The binder covered a sheet of beta strands on a bacterial cytoplasmic protein, a largely hydrophobic surface with charged and polar residues among the strands and in the adjoining loops. Every verdict on binding here came from a prediction of the interface, with structures and outcomes alike computed rather than measured.

Target sequence: MKYISQIMLFLFILLFLSNKSNAQDAVKVDPEHYKVEFENDQVRVLRITYGPGEKSVMHSHSEGVVVELTDGTTKMTFPDGTSKEMSSKAGDVGWAPAGKHQPENLSDKPFEVIQIELKTKKEN

Starting design, a minibinder of 65 residues: NEEVRRLYFLYQYYKEKGMDREVFETLAKLLAAIIRNRDKEAYEVIPDLVRDFKIYKERVEREEQ

Folding the sequences together gives this model.
Amino acid sequence: MKYISQIMLFLFILLFLSNKSNAQDAVKVDPEHYKVEFENDQVRVLRITYGPGEKSVMHSHSEGVVVELTDGTTKMTFPDGTSKEMSSKAGDVGWAPAGKHQPENLSDKPFEVIQIELKTKKEN
Amino acid sequence: NEEVRRLYFLYQYYKEKGMDREVFETLAKLLAAIIRNRDKEAYEVIPDLVRDFKIYKERVEREEQ
């Protein structure tokens, strides 16, 4: 996997931040796809599952790490109406900037990913 | 978990040797292993690993420019 696709997602999320939306929390607006697996004062770990062809509503995450558990292809739609198709392989790990998106599982297979959301800013 | 412990050791080793690409690659494997094995004791170090992941990702990307 090339880091270029992760950089493109990061740059796009920066543009989204200029809208200053208090984005809807993923677990709150889509509890069927977004489950909390672990949470403490510093992180929230979400187990995210989509059946074949399923999609979410627009929602937000804080910044953190995404761990792909399945091979697949997703479509990410952003608040400005643009979309990107992204491919993943099981074991891929990437950085997800804070932001808002609407994912769709384009595969005919279940899609599973773990998102580790950071809660605290570094004070050092 | 033995896989998680081995990867954590390698992460620390590469970090000590200043091998930034290897640190970044090992962090990815380590985070994935913690999740895959559901090694809940290791969940407590996840915040530090995630912060380092960002740091080393940025270092590696700078080297590729």

From the binder's second helix, A28, L31 and I35 lay against target V93, V65 and I114, respectively. Its third helix crossed the sheet, from binder Y43 on target F38 to binder K57 on target W95. Each step made one replacement in the parent, meaning the best design so far, and only a variant that ranked higher took its place.

Step 1, F53V, was predicted to bind more weakly than the starting design. On the third helix, the binder's phenylalanine had spread over target V65, V93, G94 and W95. Valine reached only V65, and binder V50 also lost its contact with W95. A new salt bridge between binder R38 and target E37 apparently could not make up for the surface the ring had covered. F53 stayed.

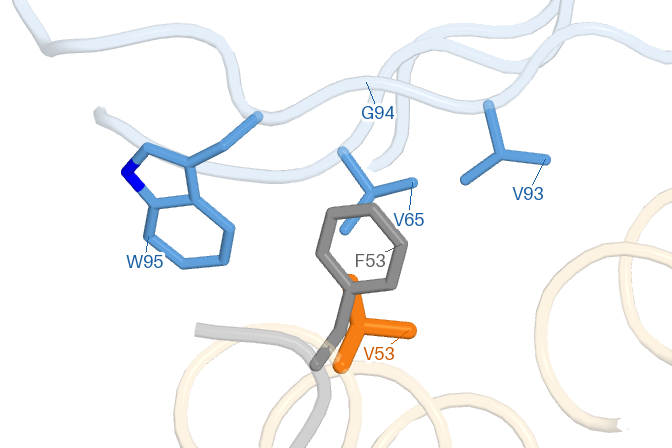
F53V is shown with the old side chain in gray, the new one in orange, and target V65, V93, G94 and W95 in blue. Here and below, any dashes link polar atoms that lie close in one sampled model; the text counts only contacts that most of the models share.

In step 2, E25Y left predicted binding about the same. Neither glutamate nor tyrosine made a lasting contact with the target from this second-helix position, which probably explained why trading a charge for a ring mattered so little. The parent was kept.

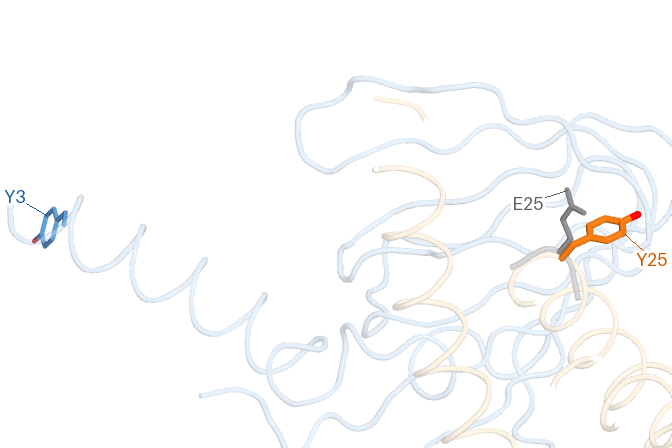
E25Y is shown with target Y3.

E61G, in step 3, was expected neither to help nor to hurt. The position lay late in the third helix and had no stable hold on the target with either residue. Binder R51 picked up a contact with target L118, to no evident benefit, and the glycine was not carried forward.

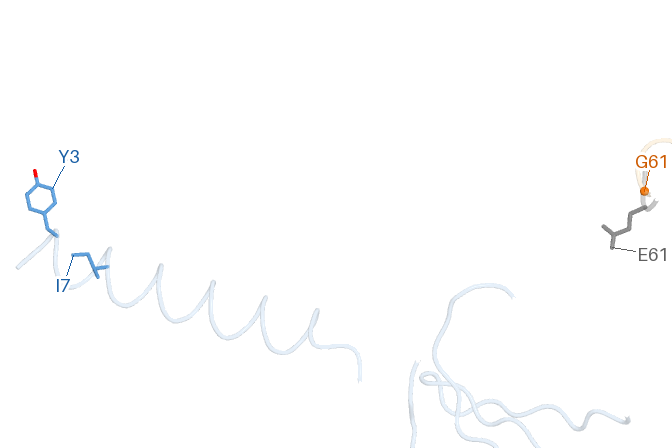
E61G appears with target Y3 and I7.

Step 4 tried R21F, and the predicted binding hardly moved. Like the arginine before it, the phenylalanine on the second helix found no consistent partner on the target. A hydrophobic ring presumably had little to offer without a surface to bury against, and R21 remained.

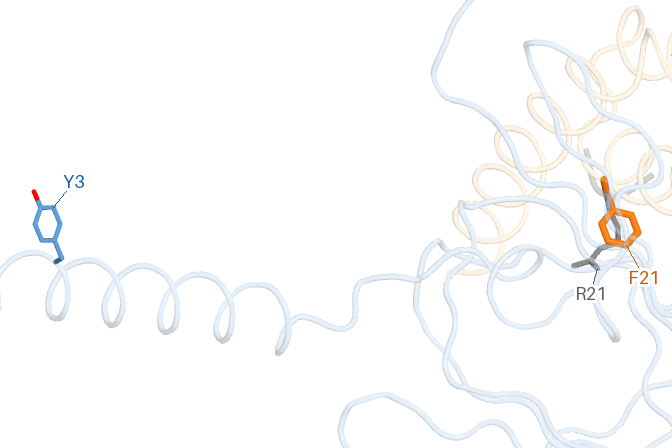
This view of R21F includes target Y3.

With A28N in step 5, the design was predicted to bind more tightly. Alanine on the second helix had rested on target V93, whereas asparagine only grazed it. Farther along that helix, binder I35 gained a hydrophobic contact with target V67. A small shift in how the helix sat may have been responsible, since the asparagine's own contacts did not explain the gain. This variant became the parent.

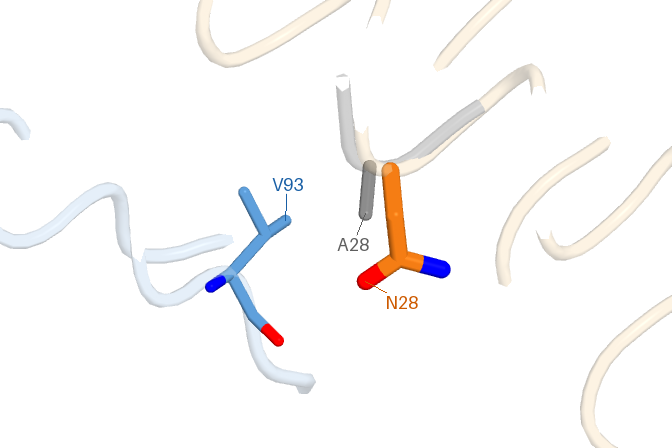
A28N is drawn with target V93.

Step 6, K54M, was expected to hurt. The third-helix lysine had both lain against target W95 and formed a salt bridge with target E63. Methionine preserved the packing but had no charge to pair with the glutamate, and binder L31 also came away from target V65. The missing salt bridge was the likeliest cause. The parent kept K54.

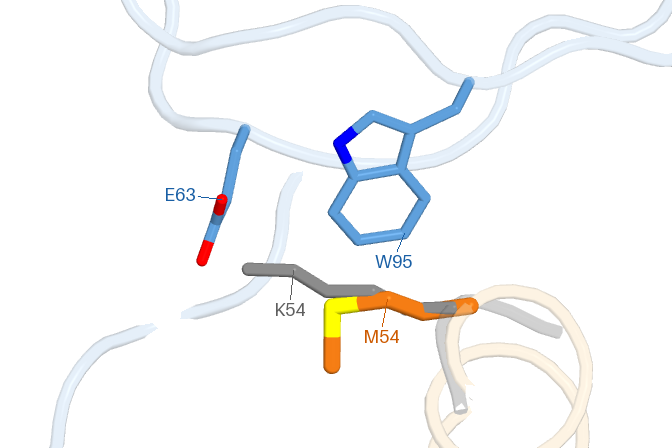
K54M is shown alongside target E63 and W95.

Y43F made no appreciable difference to predicted binding in step 7. On the third helix, tyrosine had touched target E37 and F38 and formed a hydrogen bond with E37. Phenylalanine, lacking the hydroxyl, kept only F38, while binder I35 lost a contact with target L69. The hydrogen bond therefore seemed to be worth little overall. The replacement was not adopted.

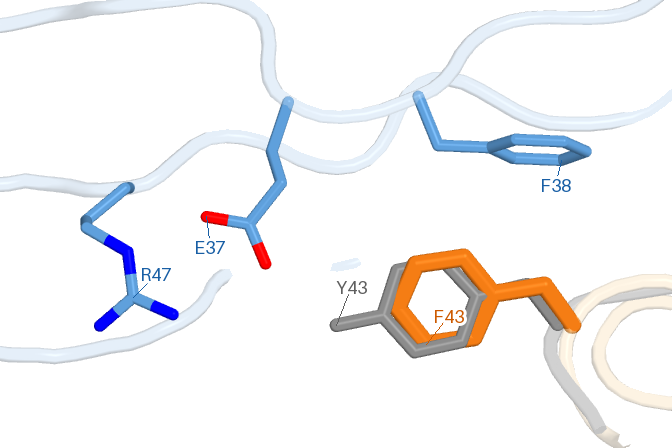
Y43F appears with target E37, F38 and R47.

The variant in step 8, A32I, was predicted to bind about as well as the parent. Alanine on the second helix had just brushed target V67, G91 and V93, and the larger isoleucine settled against G91 and V93. However, binder L31 lost target V65 and binder K57 lost target W95, so gains and losses may have cancelled. A32 stayed.

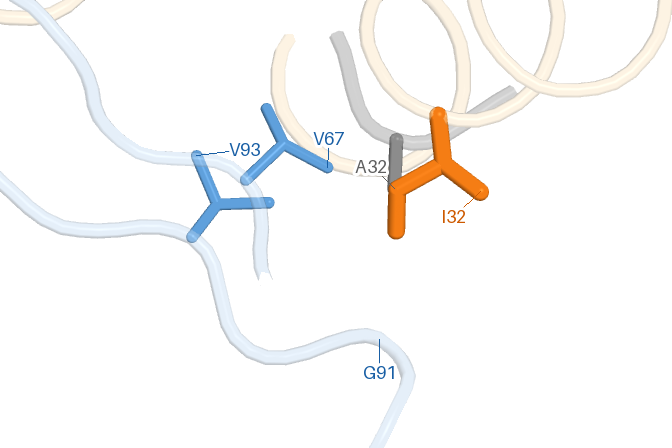
The close-up of A32I includes target V67, G91 and V93.

Step 9 introduced R51D, which was predicted to bind more weakly. Arginine had reached from the third helix to form a hydrogen bond with target Q42. Aspartate held no regular contact with the target, and binder L31 slipped off target V65. Either its shorter reach or its negative charge could have been at fault, and the variant was dropped.

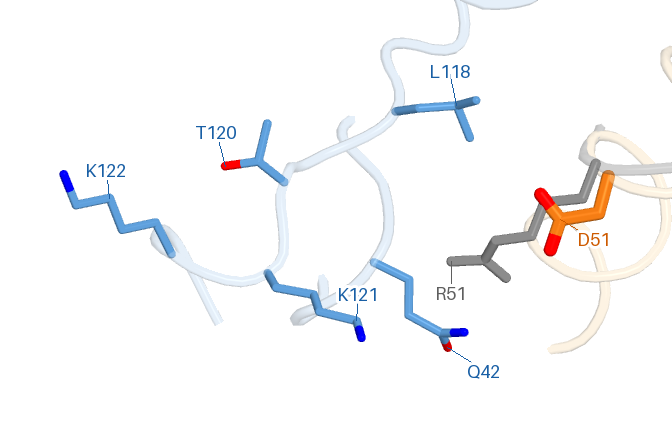
R51D is shown with target Q42, L118, T120, K121 and K122.

P47G, in step 10, was expected to help. Proline in the third helix had pressed against target Q42 and V43, while glycine made only glancing contact with V43 and L118. New packing appeared elsewhere: binder L31 on target V93, binder I46 on target V43, and binder V50 on target G64. Removing the rigid proline ring plausibly let the surrounding side chains sit closer to the sheet. The parent now carried A28N+P47G.

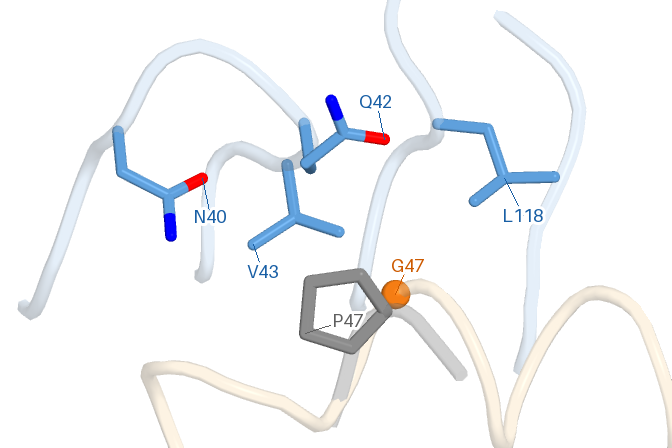
P47G is drawn with target N40, Q42, V43 and L118.

In step 11, Y43L was predicted to bind more tightly. Leucine gave up the tyrosine's hydrogen bond and packing with target E37 but stayed on target F38, and neighbouring binder E44 gained a backbone hydrogen bond with target N40. The smaller hydrophobic side chain may have let this end of the third helix approach the target loop. The parent became A28N+P47G+Y43L.

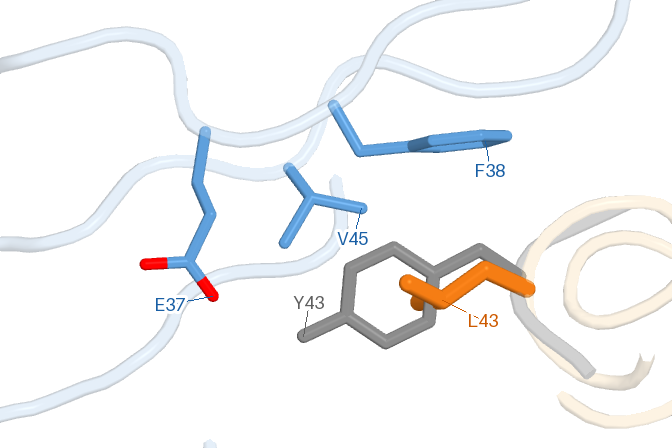
Y43L is shown with target E37, F38 and V45.

Step 12 made K57Y, a replacement expected to hurt. Both side chains lay on target W95 from the third helix. Binder N28 and K54 gained packing on target V93 and E63, respectively, but binder L31, I35 and V50 lost their respective contacts with target V93, V67 and G64. The bulky ring may have shifted the binder into a poorer fit, although no single loss could be blamed. K57 was retained.

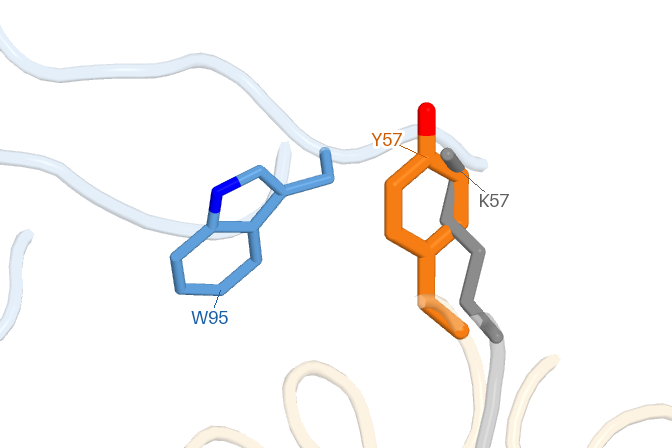
K57Y appears with target W95.

The K54W variant of step 13 was predicted to bind more weakly. Tryptophan kept the contact with target W95 and added target K122, but forfeited the salt bridge to E63. Binder R51 also moved its hydrogen bond from the backbone of target K119 to T120. As with methionine, hydrophobic packing did not seem to substitute for the charge pair, and the lysine stayed.

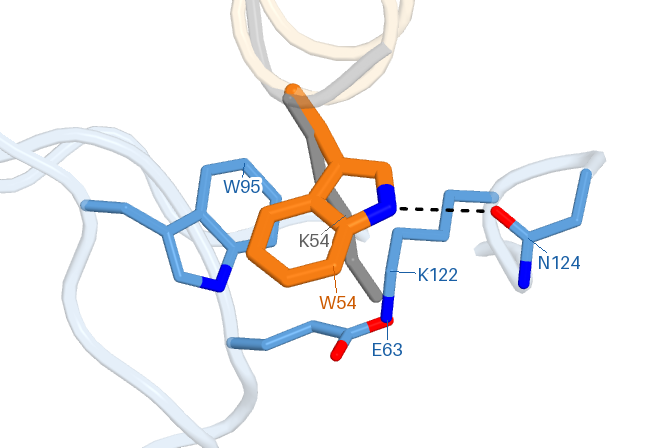
K54W is shown with target E63, W95, K122 and N124.

At step 14, L43F was expected to hurt. Phenylalanine met target F38 as leucine had, but the backbone hydrogen bond between binder E44 and target N40 disappeared. That bond had also been absent with tyrosine, suggesting that an aromatic ring here was too bulky for the closer approach. Leucine remained in the parent.

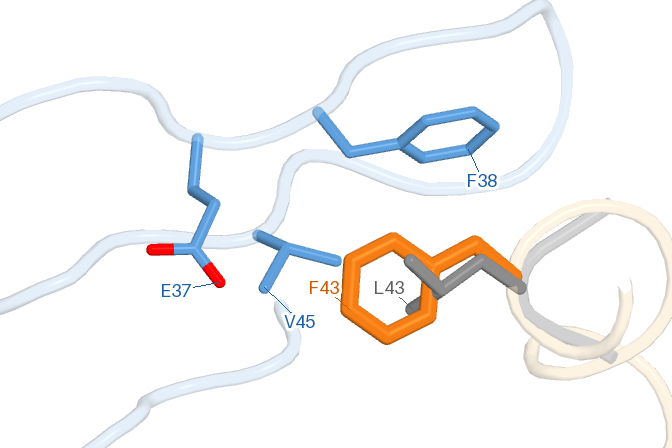
This view of L43F includes target E37, F38 and V45.

Step 15, I46V, left the binding prediction essentially unchanged. Although one carbon smaller, valine still reached target V43 and I116 from the third helix. Either branched hydrophobic residue appeared adequate for this patch, and the parent kept I46.

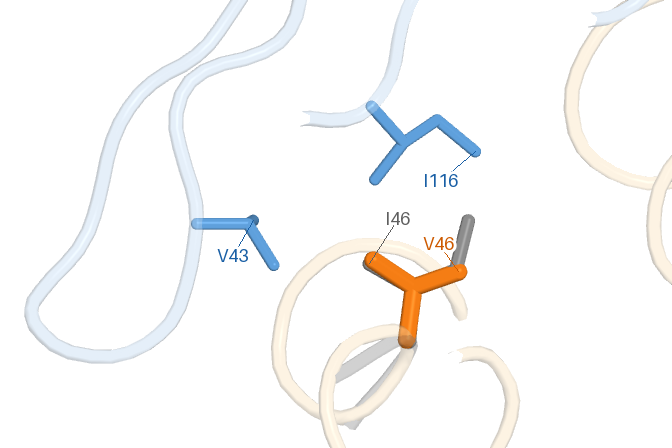
I46V is shown with target V43 and I116, with the old binder superimposed on the new pose.

R51K, in step 16, was predicted to bind about as tightly as the parent. By this stage the binder's arginine lay along target L118 and formed a hydrogen bond with the backbone of target K119. Lysine kept the packing without that bond, which suggested that the long aliphatic stem was the useful part. The parent was unchanged.

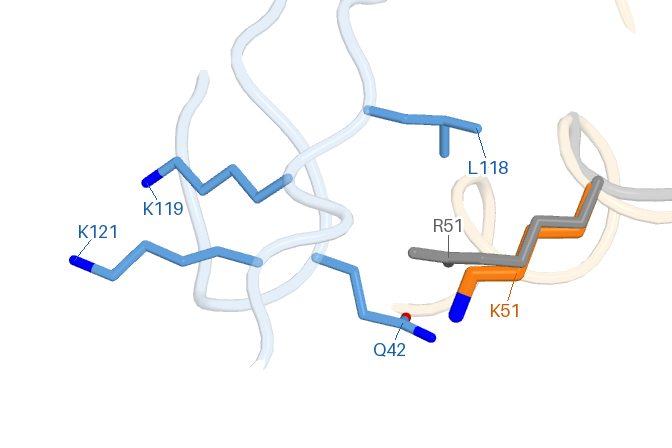
R51K is drawn with target Q42, L118, K119 and K121.

Step 17 tested V50W, and the design was predicted to bind far more weakly. Valine on the third helix had sat at the centre of the interface, among target G64, V65, W95, I116 and L118. With tryptophan, the binder could not be placed reliably on the target, so there were no new contacts to interpret. Most likely the large ring did not fit a space that valine already filled. V50 stayed.

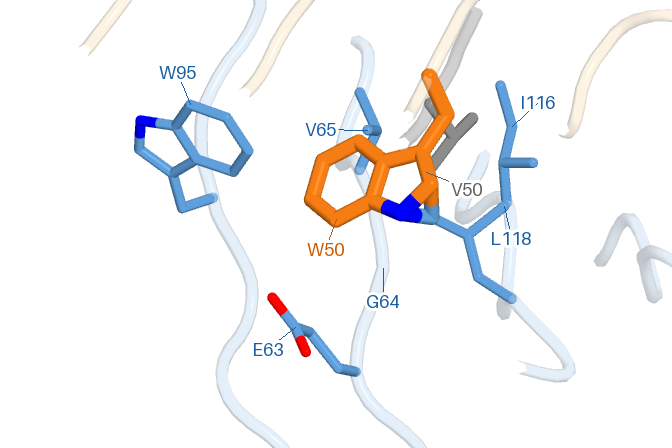
V50W is shown with target E63, G64, V65, W95, I116 and L118.

No real effect on binding was expected from V45I in step 18. This third-helix position of the binder only skimmed target Q42 with either side chain, so the extra carbon apparently found nothing more to cover. It was not carried forward.

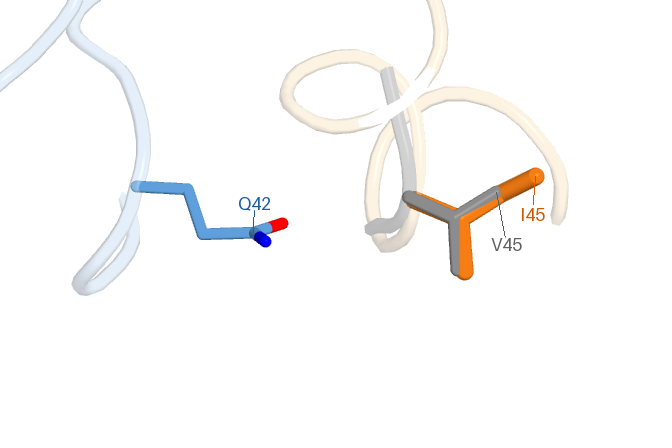
Binder replacement V45I appears with target Q42.

In step 19, R51M came out about level with the parent in predicted binding. Methionine lay on target L118 without the hydrogen bond to K119, and the contacts of binder L31 with target V93 and binder V50 with target G64 lapsed at no clear cost. Taken with lysine and aspartate, this suggested that the position suited a long side chain but did not need a positive charge. R51 was kept.

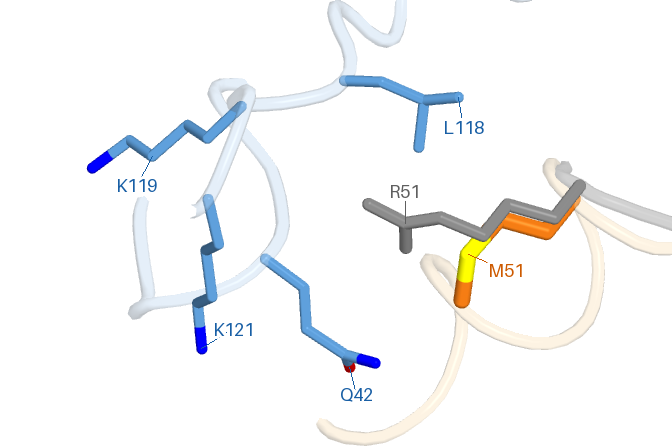
R51M is shown with target Q42, L118, K119 and K121.

The best design of the series was A28N+P47G+Y43L. It was predicted to bind far more tightly than the starting design, and its interface was modelled with confidence.

Final sequence: NEEVRRLYFLYQYYKEKGMDREVFETLNKLLAAIIRNRDKEALEVIGDLVRDFKIYKERVEREEQ

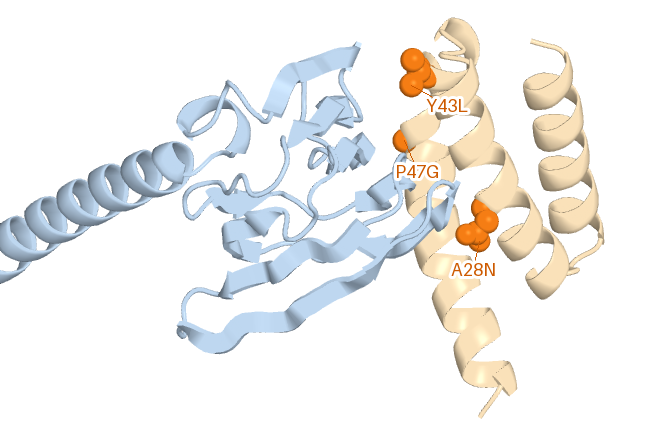
The whole final complex is shown with the target in pale blue, the binder in pale orange, and the side chains that differ from the start as orange spheres.

The predictions favored a binder that laid closely fitted hydrophobic side chains across the target's sheet. At the centre were a compact valine at binder position 50 and a broad aromatic ring at 53, both on target V65 and W95. Binder L31 and I35 extended the cover from the second helix, and either isoleucine or valine served at 46. Around this core, the preferred binder residues were a lysine at 54 to pair with target E63, lysine over tyrosine at 57, and a long side chain at 51 to lie on target L118. Leucine did better than an aromatic ring at binder position 43, glycine better than proline at 47, and asparagine better than alanine at 28, each apparently by improving the contacts of other residues.

The changes to avoid in the binder, by these predictions, were tryptophan at 50 above all, then a small side chain at 53, loss of the charge at 54, aspartate at 51, and aromatic bulk at 43 or 57. The replacements tried at binder positions 21, 25, 32, 45 and 61, at or beyond the edge of the interface, offered no predicted gain.